Engineer: The target, an archaeal HxlR family transcriptional regulator or one domain of it, is MKESLIETTYSTEWSGIWQVLGCKWTFHILRFLAVQDAQFNQIQTAIDGLPASTLSTRLKALEEERIVSRTVEDSSPPTVEYSLTEKGTELAAIIEQIEELESRYA

The starting nanobody, numbered sequentially rather than by an antibody scheme, is QVQLAESGGGLVQPGGSLRLSCSASGGYWLLDAMGWYRQAPGKQRELVASIFMIYPDLTNYADSVKGRFTISRDNVEKRVYLEMNNLKPEDTAVYYCNAKRWVKNYWGQGTQVTVSS

Backbone model:
Amino acid sequence: MKESLIETTYSTEWSGIWQVLGCKWTFHILRFLAVQDAQFNQIQTAIDGLPASTLSTRLKALEEERIVSRTVEDSSPPTVEYSLTEKGTELAAIIEQIEELESRYA
Amino acid sequence: QVQLAESGGGLVQPGGSLRLSCSASGGYWLLDAMGWYRQAPGKQRELVASIFMIYPDLTNYADSVKGRFTISRDNVEKRVYLEMNNLKPEDTAVYYCNAKRWVKNYWGQGTQVTVSS
Repeated sequence: MKESLIETTYSTEWSGIWQVLGCKWTFHILRFLAVQDAQFNQIQTAIDGLPASTLSTRLKALEEERIVSRTVEDSSPPTVEYSLTEKGTELAAIIEQIEELESRYA
Repeated sequence: QVQLAESGGGLVQPGGSLRLSCSASGGYWLLDAMGWYRQAPGKQRELVASIFMIYPDLTNYADSVKGRFTISRDNVEKRVYLEMNNLKPEDTAVYYCNAKRWVKNYWGQGTQVTVSS
């Protein structure tokens, strides 16, 4: 798909949602948040081997794609909680179907 | 399909104990979480306790049951348990087993727990 005139408007680069789906940590983060909302440290501690800098970068990217929302909880002291948006919930349902497909051919 | 079956409900006096069991068939190893919800007459169903299947050190409890209830799992028997101690009349409800796979929820049929003299 690289020798046509249409190719100047077509890209093989991952953009938008596709850039976040190219990282394995994204699936672990989304799986966790599909079960429950969570603070940064709860997610990091739960997912073995997930560096804090990676989690920070991934959550920011997911928020920018409106897959995850970030809210300040009214607590003492105030805390930040992450949750799936409606888009994130729909994406999680699609990912579940992909895993169903894989399990049928495993 | 994941199918959930509860057992262990019943009538108990205040201060007593019960152990609920939930078996999962047809997909236990695919579950992300299991837990217990309860619903008293005229009230909304509320979370009692939950446990992550893939992060087993992560458990959650309603404030009203902390210190009295314990959730645990047995991967050999494909069961999740709710140990309920020091039961109070306000714990009276139908208790439902819940399982989650991503955003999909599965529910058992419920088991009645009644705490009265």

Where does it sit?

Analyst: On a mostly helical surface. CDR1 and CDR2 face target Arg31, Phe32, Val35, Gln36, Ala46 and Ile47, while CDR3 lies along the target helix spanning Thr89 to Glu100. All structures and effects here come from computed assessments of the interface, not from experiments.

Engineer: What happens with lysine 100 to isoleucine and tryptophan 102 to valine, in the binder's CDR3?

Analyst: The mutant is expected to reduce affinity sharply. Originally, Lys100 hydrogen-bonds to the backbone of target Val35, while Trp102 packs against target Leu30, Arg31, Ala92, Ile95, Glu96 and Glu99, hydrogen-bonding to the last. No reliable pose emerges, but valine probably cannot fill that space, and isoleucine's side chain cannot hydrogen-bond.

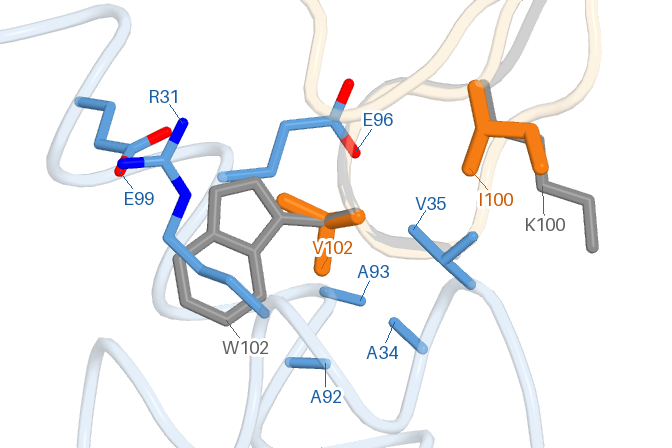
Substitutions to Val102 and Ile100 near target Arg31, Val35 and Glu96, with old side chains gray, new ones orange and target residues blue. Dashes in these pictures mark polar contacts in a single prediction; the text counts only contacts that most of the models share.

Engineer: And leucine 58 to glycine in CDR2, with arginine 101 to asparagine in CDR3?

Analyst: They are expected to reduce affinity. Leu58 rests on target Phe32 and Ala46, and Arg101 forms a salt bridge with target Glu96. The new pose is uncertain; losing either the hydrophobic side chain or the charge could be responsible.

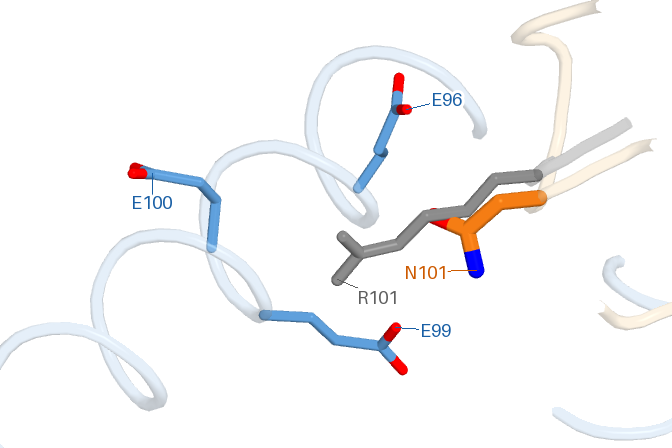
Arginine 101 to asparagine, beside target Glu96, Glu99 and Glu100.

Engineer: What about phenylalanine 52 to tyrosine and tyrosine 55 to phenylalanine, both in CDR2?

Analyst: This too is expected to reduce affinity. Phe52 lies against target Phe32, Val35 and Gln36, and Tyr55 against target Phe32, Ala46 and Ile47. One ring gains a hydroxyl and the other loses one. Without a dependable pose, the cause stays open.

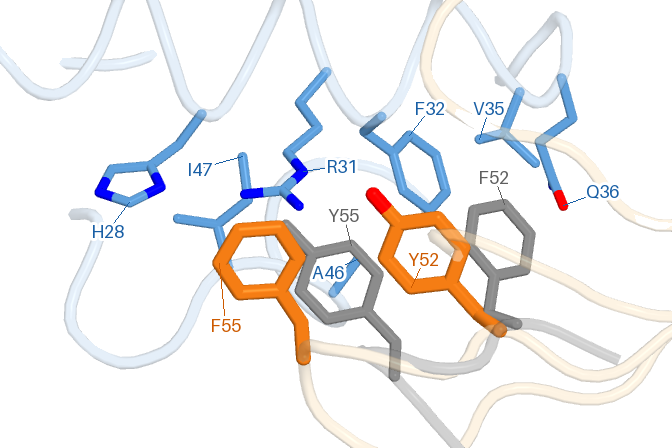
Substitutions to Tyr52 and Phe55, around target Phe32, Val35 and Ile47.

Engineer: Arginine 101 to isoleucine, with valine 103 to isoleucine?

Analyst: The pair is expected to reduce affinity, and the mutant cannot be placed with confidence. Isoleucine cannot reproduce Arg101's salt bridge to target Glu96, and extra bulk may crowd the spot where Val103 meets target Thr89 and Ala93.

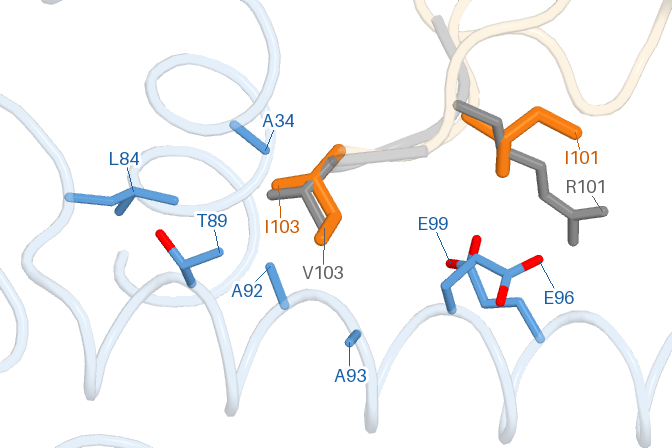
Substitutions to Ile101 and Ile103, near target Thr89, Ala93 and Glu96.

Engineer: How does isoleucine 54 to tyrosine, in CDR2, fare with tryptophan 102 to aspartate?

Analyst: It is expected to reduce affinity greatly. Both original residues touch target Arg31. The new arrangement is unresolved, though aspartate would replace a broad ring with a small negative group near target Glu96 and Glu99, plausibly repelling them.

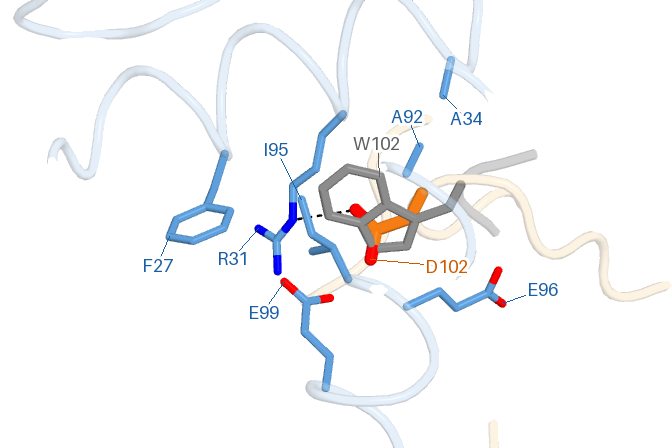
Tryptophan 102 to aspartate, among target Arg31, Ile95, Glu96 and Glu99.

Engineer: And isoleucine 54 to aspartate with tryptophan 102 to lysine?

Analyst: Again, this is expected to reduce affinity greatly, with no trustworthy pose. Lysine could complement the target's glutamates but lacks tryptophan's flat surface. Missing packing is a likely cause, and Asp54 cannot be judged separately here.

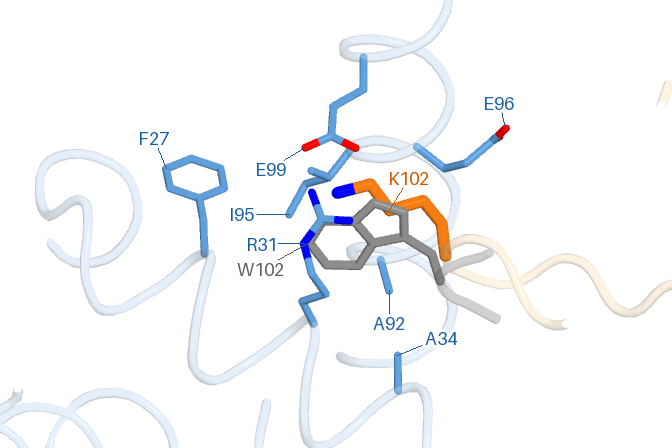
Tryptophan 102 to lysine, overlaid on the earlier design's pose, near target Arg31, Glu96 and Glu99.

Engineer: What about aspartate 32 to alanine in CDR1, with lysine 104 to threonine in CDR3?

Analyst: This mutant is expected to enhance affinity and becomes the current lead. Ala32 still touches target Arg31 but gives up the salt bridge. Thr104 trades a salt bridge with target Glu96 for side-chain and backbone hydrogen bonds to it.

Elsewhere, the backbones of binder Leu30 and Trp102 gain bonds to target Arg31 and Glu96 respectively, and binder Lys100 switches its backbone partner from target Val35 to Ala34. Smaller side chains may let the loops settle closer, though neither substitution can be credited alone.

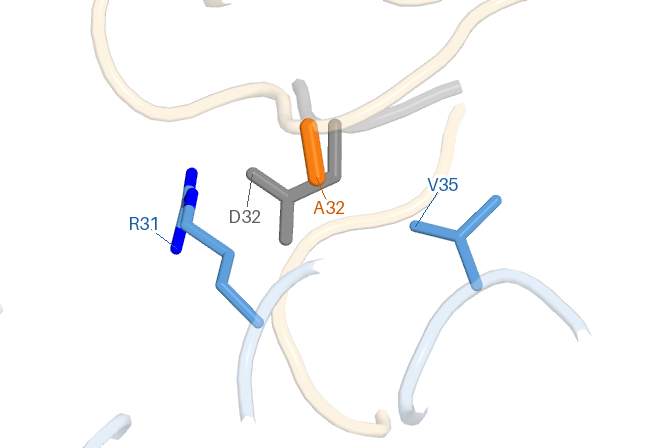
Aspartate 32 to alanine, beside target Arg31 and Val35.

Engineer: From that lead, alanine 32 to glutamine and arginine 101 to lysine?

Analyst: They are expected to reduce affinity. Gln32 adds contact with target Val35. However, the lead's Arg101 bridges to target Glu99 and Glu100 and bonds to the Glu96 backbone, whereas Lys101 merely rests on Glu96. Binder Leu30, Trp102 and Thr104 also lose backbone bonds. Arginine's branched tip may matter beyond its charge.

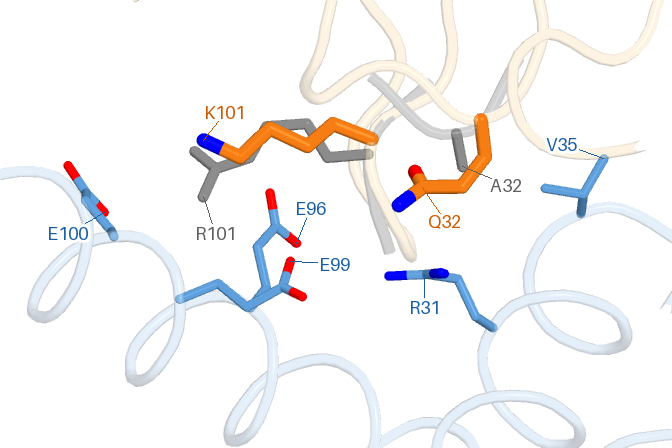
Substitutions to Gln32 and Lys101, with target Arg31, Val35, Glu96, Glu99 and Glu100.

Engineer: Tyrosine 55 to leucine, with tryptophan 102 to methionine?

Analyst: The combination is expected to reduce affinity steeply, and its pose is uncertain. It removes both aromatic rings and their hydrogen bonds, Tyr55's to the target His28 backbone and Trp102's to target Glu99. Hydrophobicity alone seems insufficient at one or both positions.

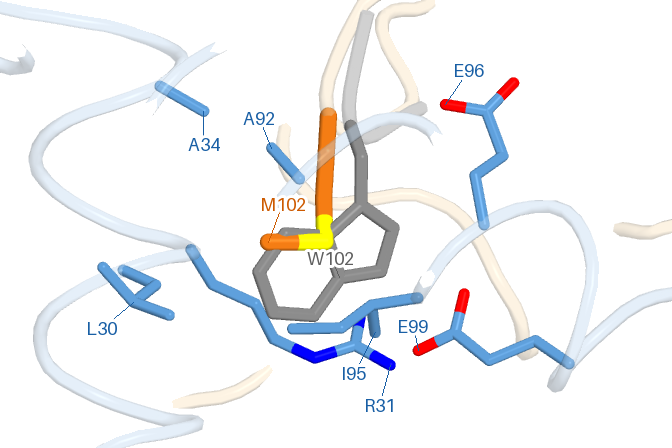
Tryptophan 102 to methionine, among target Leu30, Arg31, Ile95 and Glu99.

Engineer: What of leucine 58 to phenylalanine with valine 103 to leucine?

Analyst: That is expected to reduce affinity. Phe58 retains target Phe32 and adds Gln42 and Ala46. Leu103 retains target Ala92, Ala93 and a backbone bond to Glu96, and adds Thr89. These broader contacts do not explain the decline.

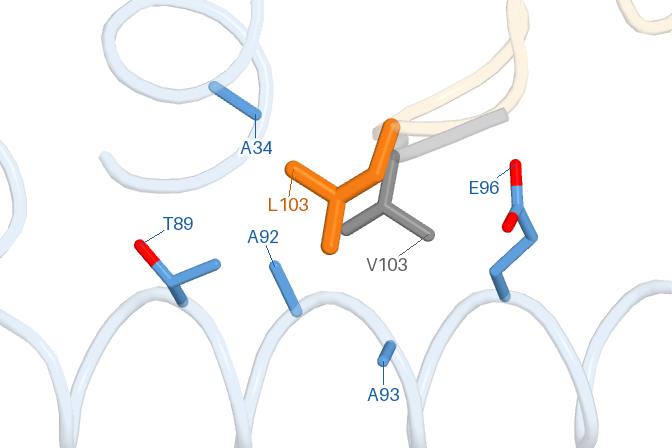
Valine 103 to leucine, against target Thr89, Ala92 and Ala93.

Engineer: And proline 56 to asparagine in CDR2, with lysine 100 to threonine?

Analyst: Affinity is expected to stay about the same, so the current lead stands. Pro56 only grazes target Ala46, while Asn56 hydrogen-bonds to target Asp48 and the Thr45 backbone. Binder Tyr55 also gains contacts with target His28 and Arg31. Thr100 loses the bond to the target Ala34 backbone, so gains and losses may cancel.

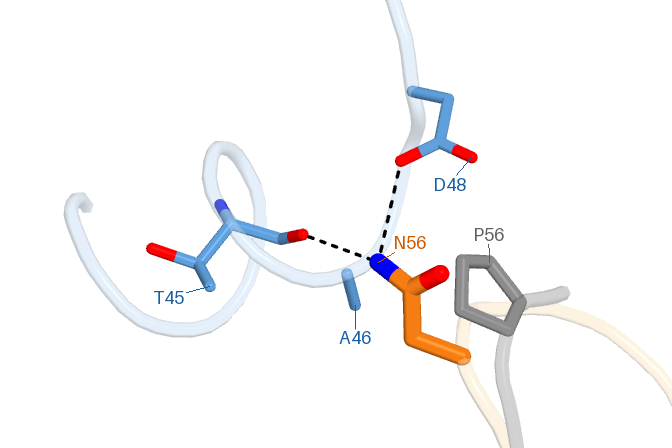
Proline 56 to asparagine, near target Thr45, Ala46 and Asp48.

Engineer: Arginine 101 to histidine, together with threonine 104 to histidine?

Analyst: These are expected to reduce affinity. His101 hydrogen-bonds to target Glu99 but loses the salt bridges and the bond to the Glu96 backbone. His104 keeps its backbone bond to target Glu96 but replaces threonine's side-chain bond with packing. Mostly neutral histidine probably complements this acidic patch less well.

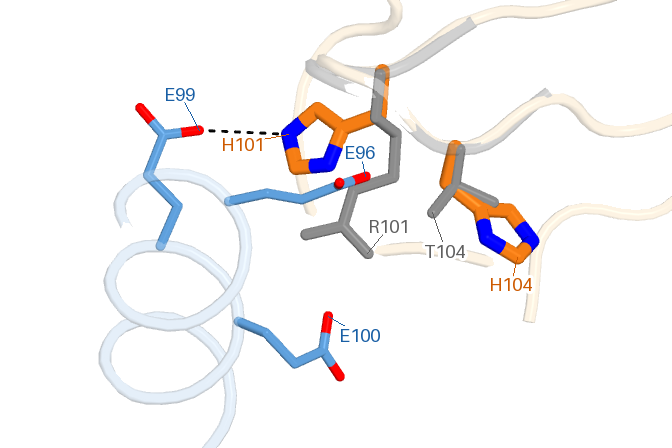
Substitutions to His101 and His104, facing target Glu96, Glu99 and Glu100.

Engineer: What if threonine 104 to histidine comes with valine 103 to tryptophan?

Analyst: Then it is expected to reduce affinity severely. No convincing pose results, but tryptophan may be too large for valine's place against target Ala92 and Ala93, disturbing the neighboring backbone bonds to Glu96.

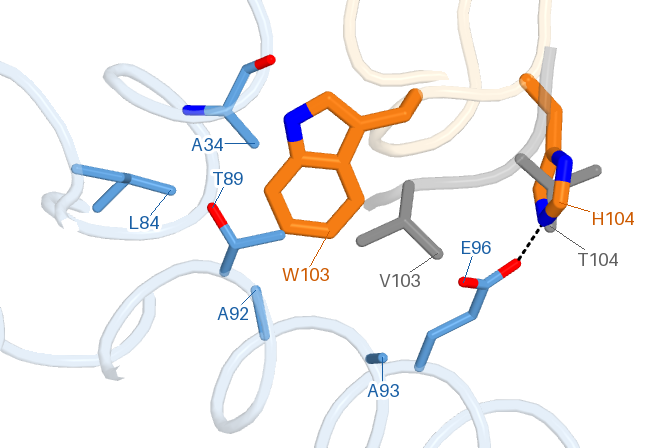
Substitutions to Trp103 and His104, near target Ala92, Ala93 and Glu96.

Engineer: Alanine 32 to glutamate, with tryptophan 102 to tyrosine?

Analyst: This mutant is expected to reduce affinity by a wide margin. Its pose is unclear, so any pairing of Glu32 with target Arg31 is speculative. Tyrosine, although aromatic, may not reproduce tryptophan's reach across the target helices or its bond to Glu99.

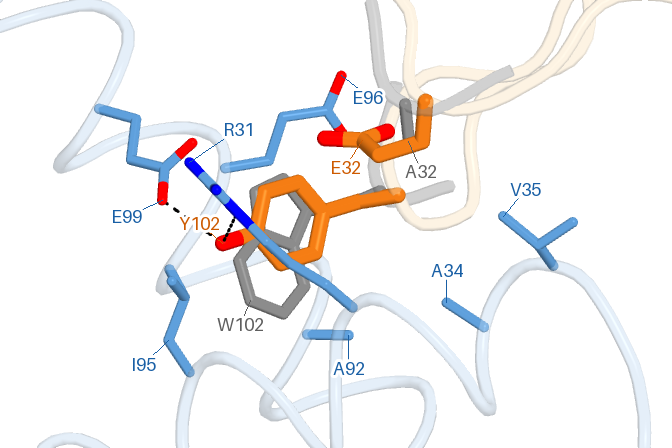
Substitutions to Glu32 and Tyr102, around target Arg31, Ile95 and Glu99.

Engineer: How about isoleucine 54 to aspartate with tyrosine 55 to phenylalanine?

Analyst: Together they are expected to enhance affinity, and this becomes the current lead. Asp54 keeps the packing on target Arg31 and adds a salt bridge, while the backbone of binder Leu31 gains a bond to that arginine. Phe55 loses the bond to target His28 but still covers Phe32, Ala46 and Ile47.

Both substitutions appear in earlier mutants with lower predicted affinity. That points toward their partners there, Lys102 and Tyr52, although the background also differs.

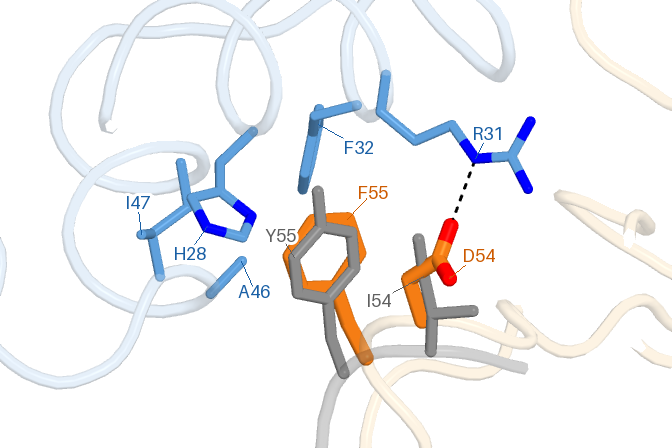
Substitutions to Asp54 and Phe55, with target His28, Arg31, Phe32, Ala46 and Ile47.

Engineer: Building on that, aspartate 54 to lysine and valine 103 to isoleucine?

Analyst: They are expected to reduce affinity. Lys54 puts a positive charge beside target Arg31, and binder Leu30 and Leu31 lose their backbone bonds to it. Ile103 keeps valine's contacts, making the charge reversal the likelier cause.

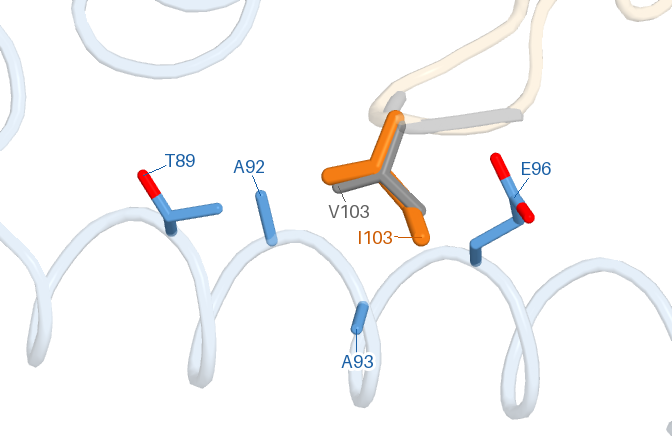
Valine 103 to isoleucine, beside target Ala92, Ala93 and Glu96.

Engineer: Leucine 30 to glutamine in CDR1, with threonine 104 to arginine?

Analyst: The pair is expected to reduce affinity. Arg104 gains salt bridges to target Glu96 and Glu100, but threonine's side-chain bond goes, as does binder Arg101's bond to the Glu96 backbone. Gln30 keeps its backbone bond to target Arg31 but loses packing on Glu99. The added charge apparently does not compensate.

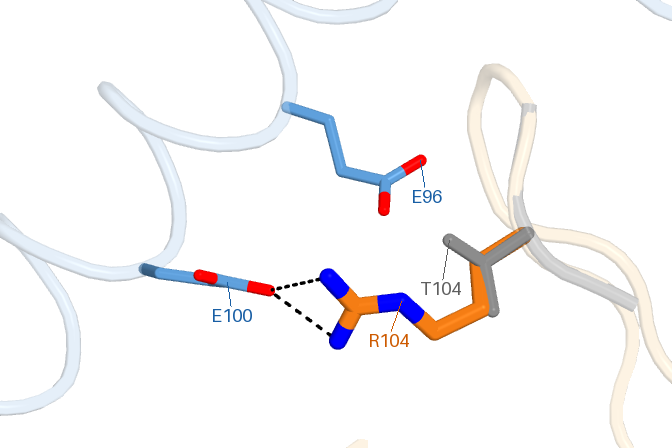
Threonine 104 to arginine, with target Glu96 and Glu100.

Engineer: And leucine 58 to isoleucine with valine 103 to leucine?

Analyst: This is expected to reduce affinity strongly. Ile58 touches target Ala46 instead of Phe32, while Leu103 again adds target Thr89. The earlier Leu103 mutant keeps the Phe32 contact and declines less, hinting that this contact matters, though the leads differ.

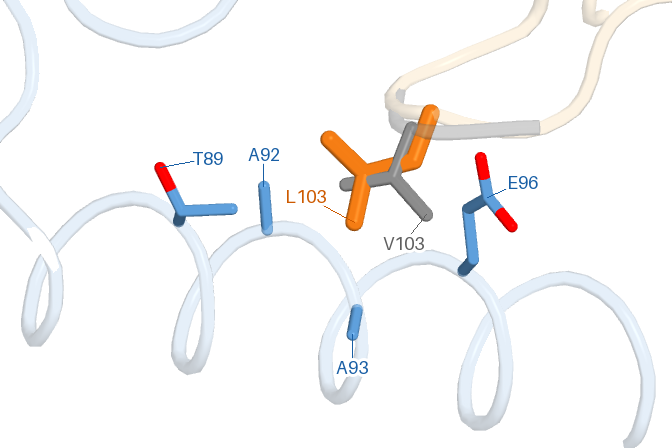
Valine 103 to leucine, near target Thr89, Ala93 and Glu96.

Engineer: Leucine 31 to aspartate in CDR1, with phenylalanine 52 to leucine?

Analyst: These are expected to reduce affinity heavily. Asp31 keeps the backbone bond to target Arg31 without adding a salt bridge. Leu52 retains target Phe32 but loses Val35 and Gln36. Binder Ala32 also leaves target Arg31, and binder Arg101 loses its bond to the Glu96 backbone, suggesting a wider loosening.

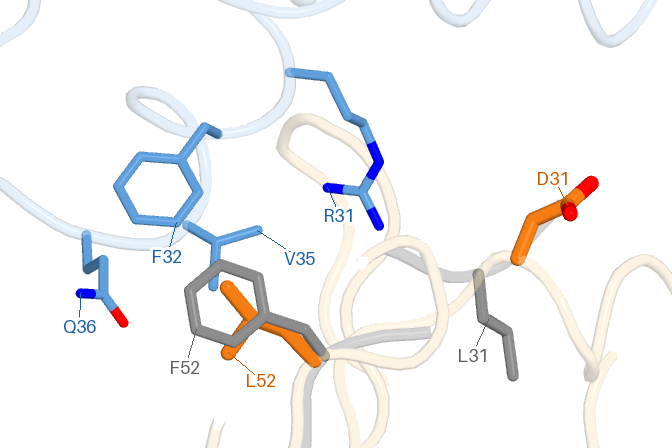
Substitutions to Asp31 and Leu52, with target Arg31, Phe32, Val35 and Gln36.

Engineer: Which design comes out best overall?

Analyst: The one carrying Ala32, Asp54, Phe55 and Thr104. It is expected to enhance affinity greatly over the start, with moderate confidence in the modelled interface.

Its sequence is QVQLAESGGGLVQPGGSLRLSCSASGGYWLLAAMGWYRQAPGKQRELVASIFMDFPDLTNYADSVKGRFTISRDNVEKRVYLEMNNLKPEDTAVYYCNAKRWVTNYWGQGTQVTVSS

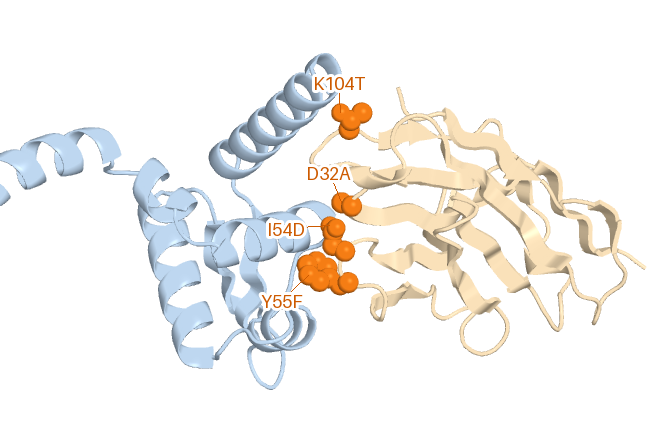
The final complex, with the target pale blue, the binder pale orange and side chains that differ from the start as orange spheres.

Engineer: So what does this target want from a binder?

Analyst: Paired substitutions leave individual roles as inferences, but the predictions favor three features. Around target Phe32, they favor hydrophobic cover from binder Phe52, Phe55 and Leu58. At target Arg31, they favor an acidic side chain at binder position 54, a small one at 32, and backbone bonds from CDR1. Along the target's acidic helix, they favor Trp102 for broad packing, Arg101 for Glu99 and Glu100, compact Val103 against the alanines, and small, polar Thr104 for Glu96.

They argue most consistently against replacing Trp102 or Arg101 and against enlarging Val103. They also disfavor placing a positive charge at binder position 54 or thinning the packing around target Phe32.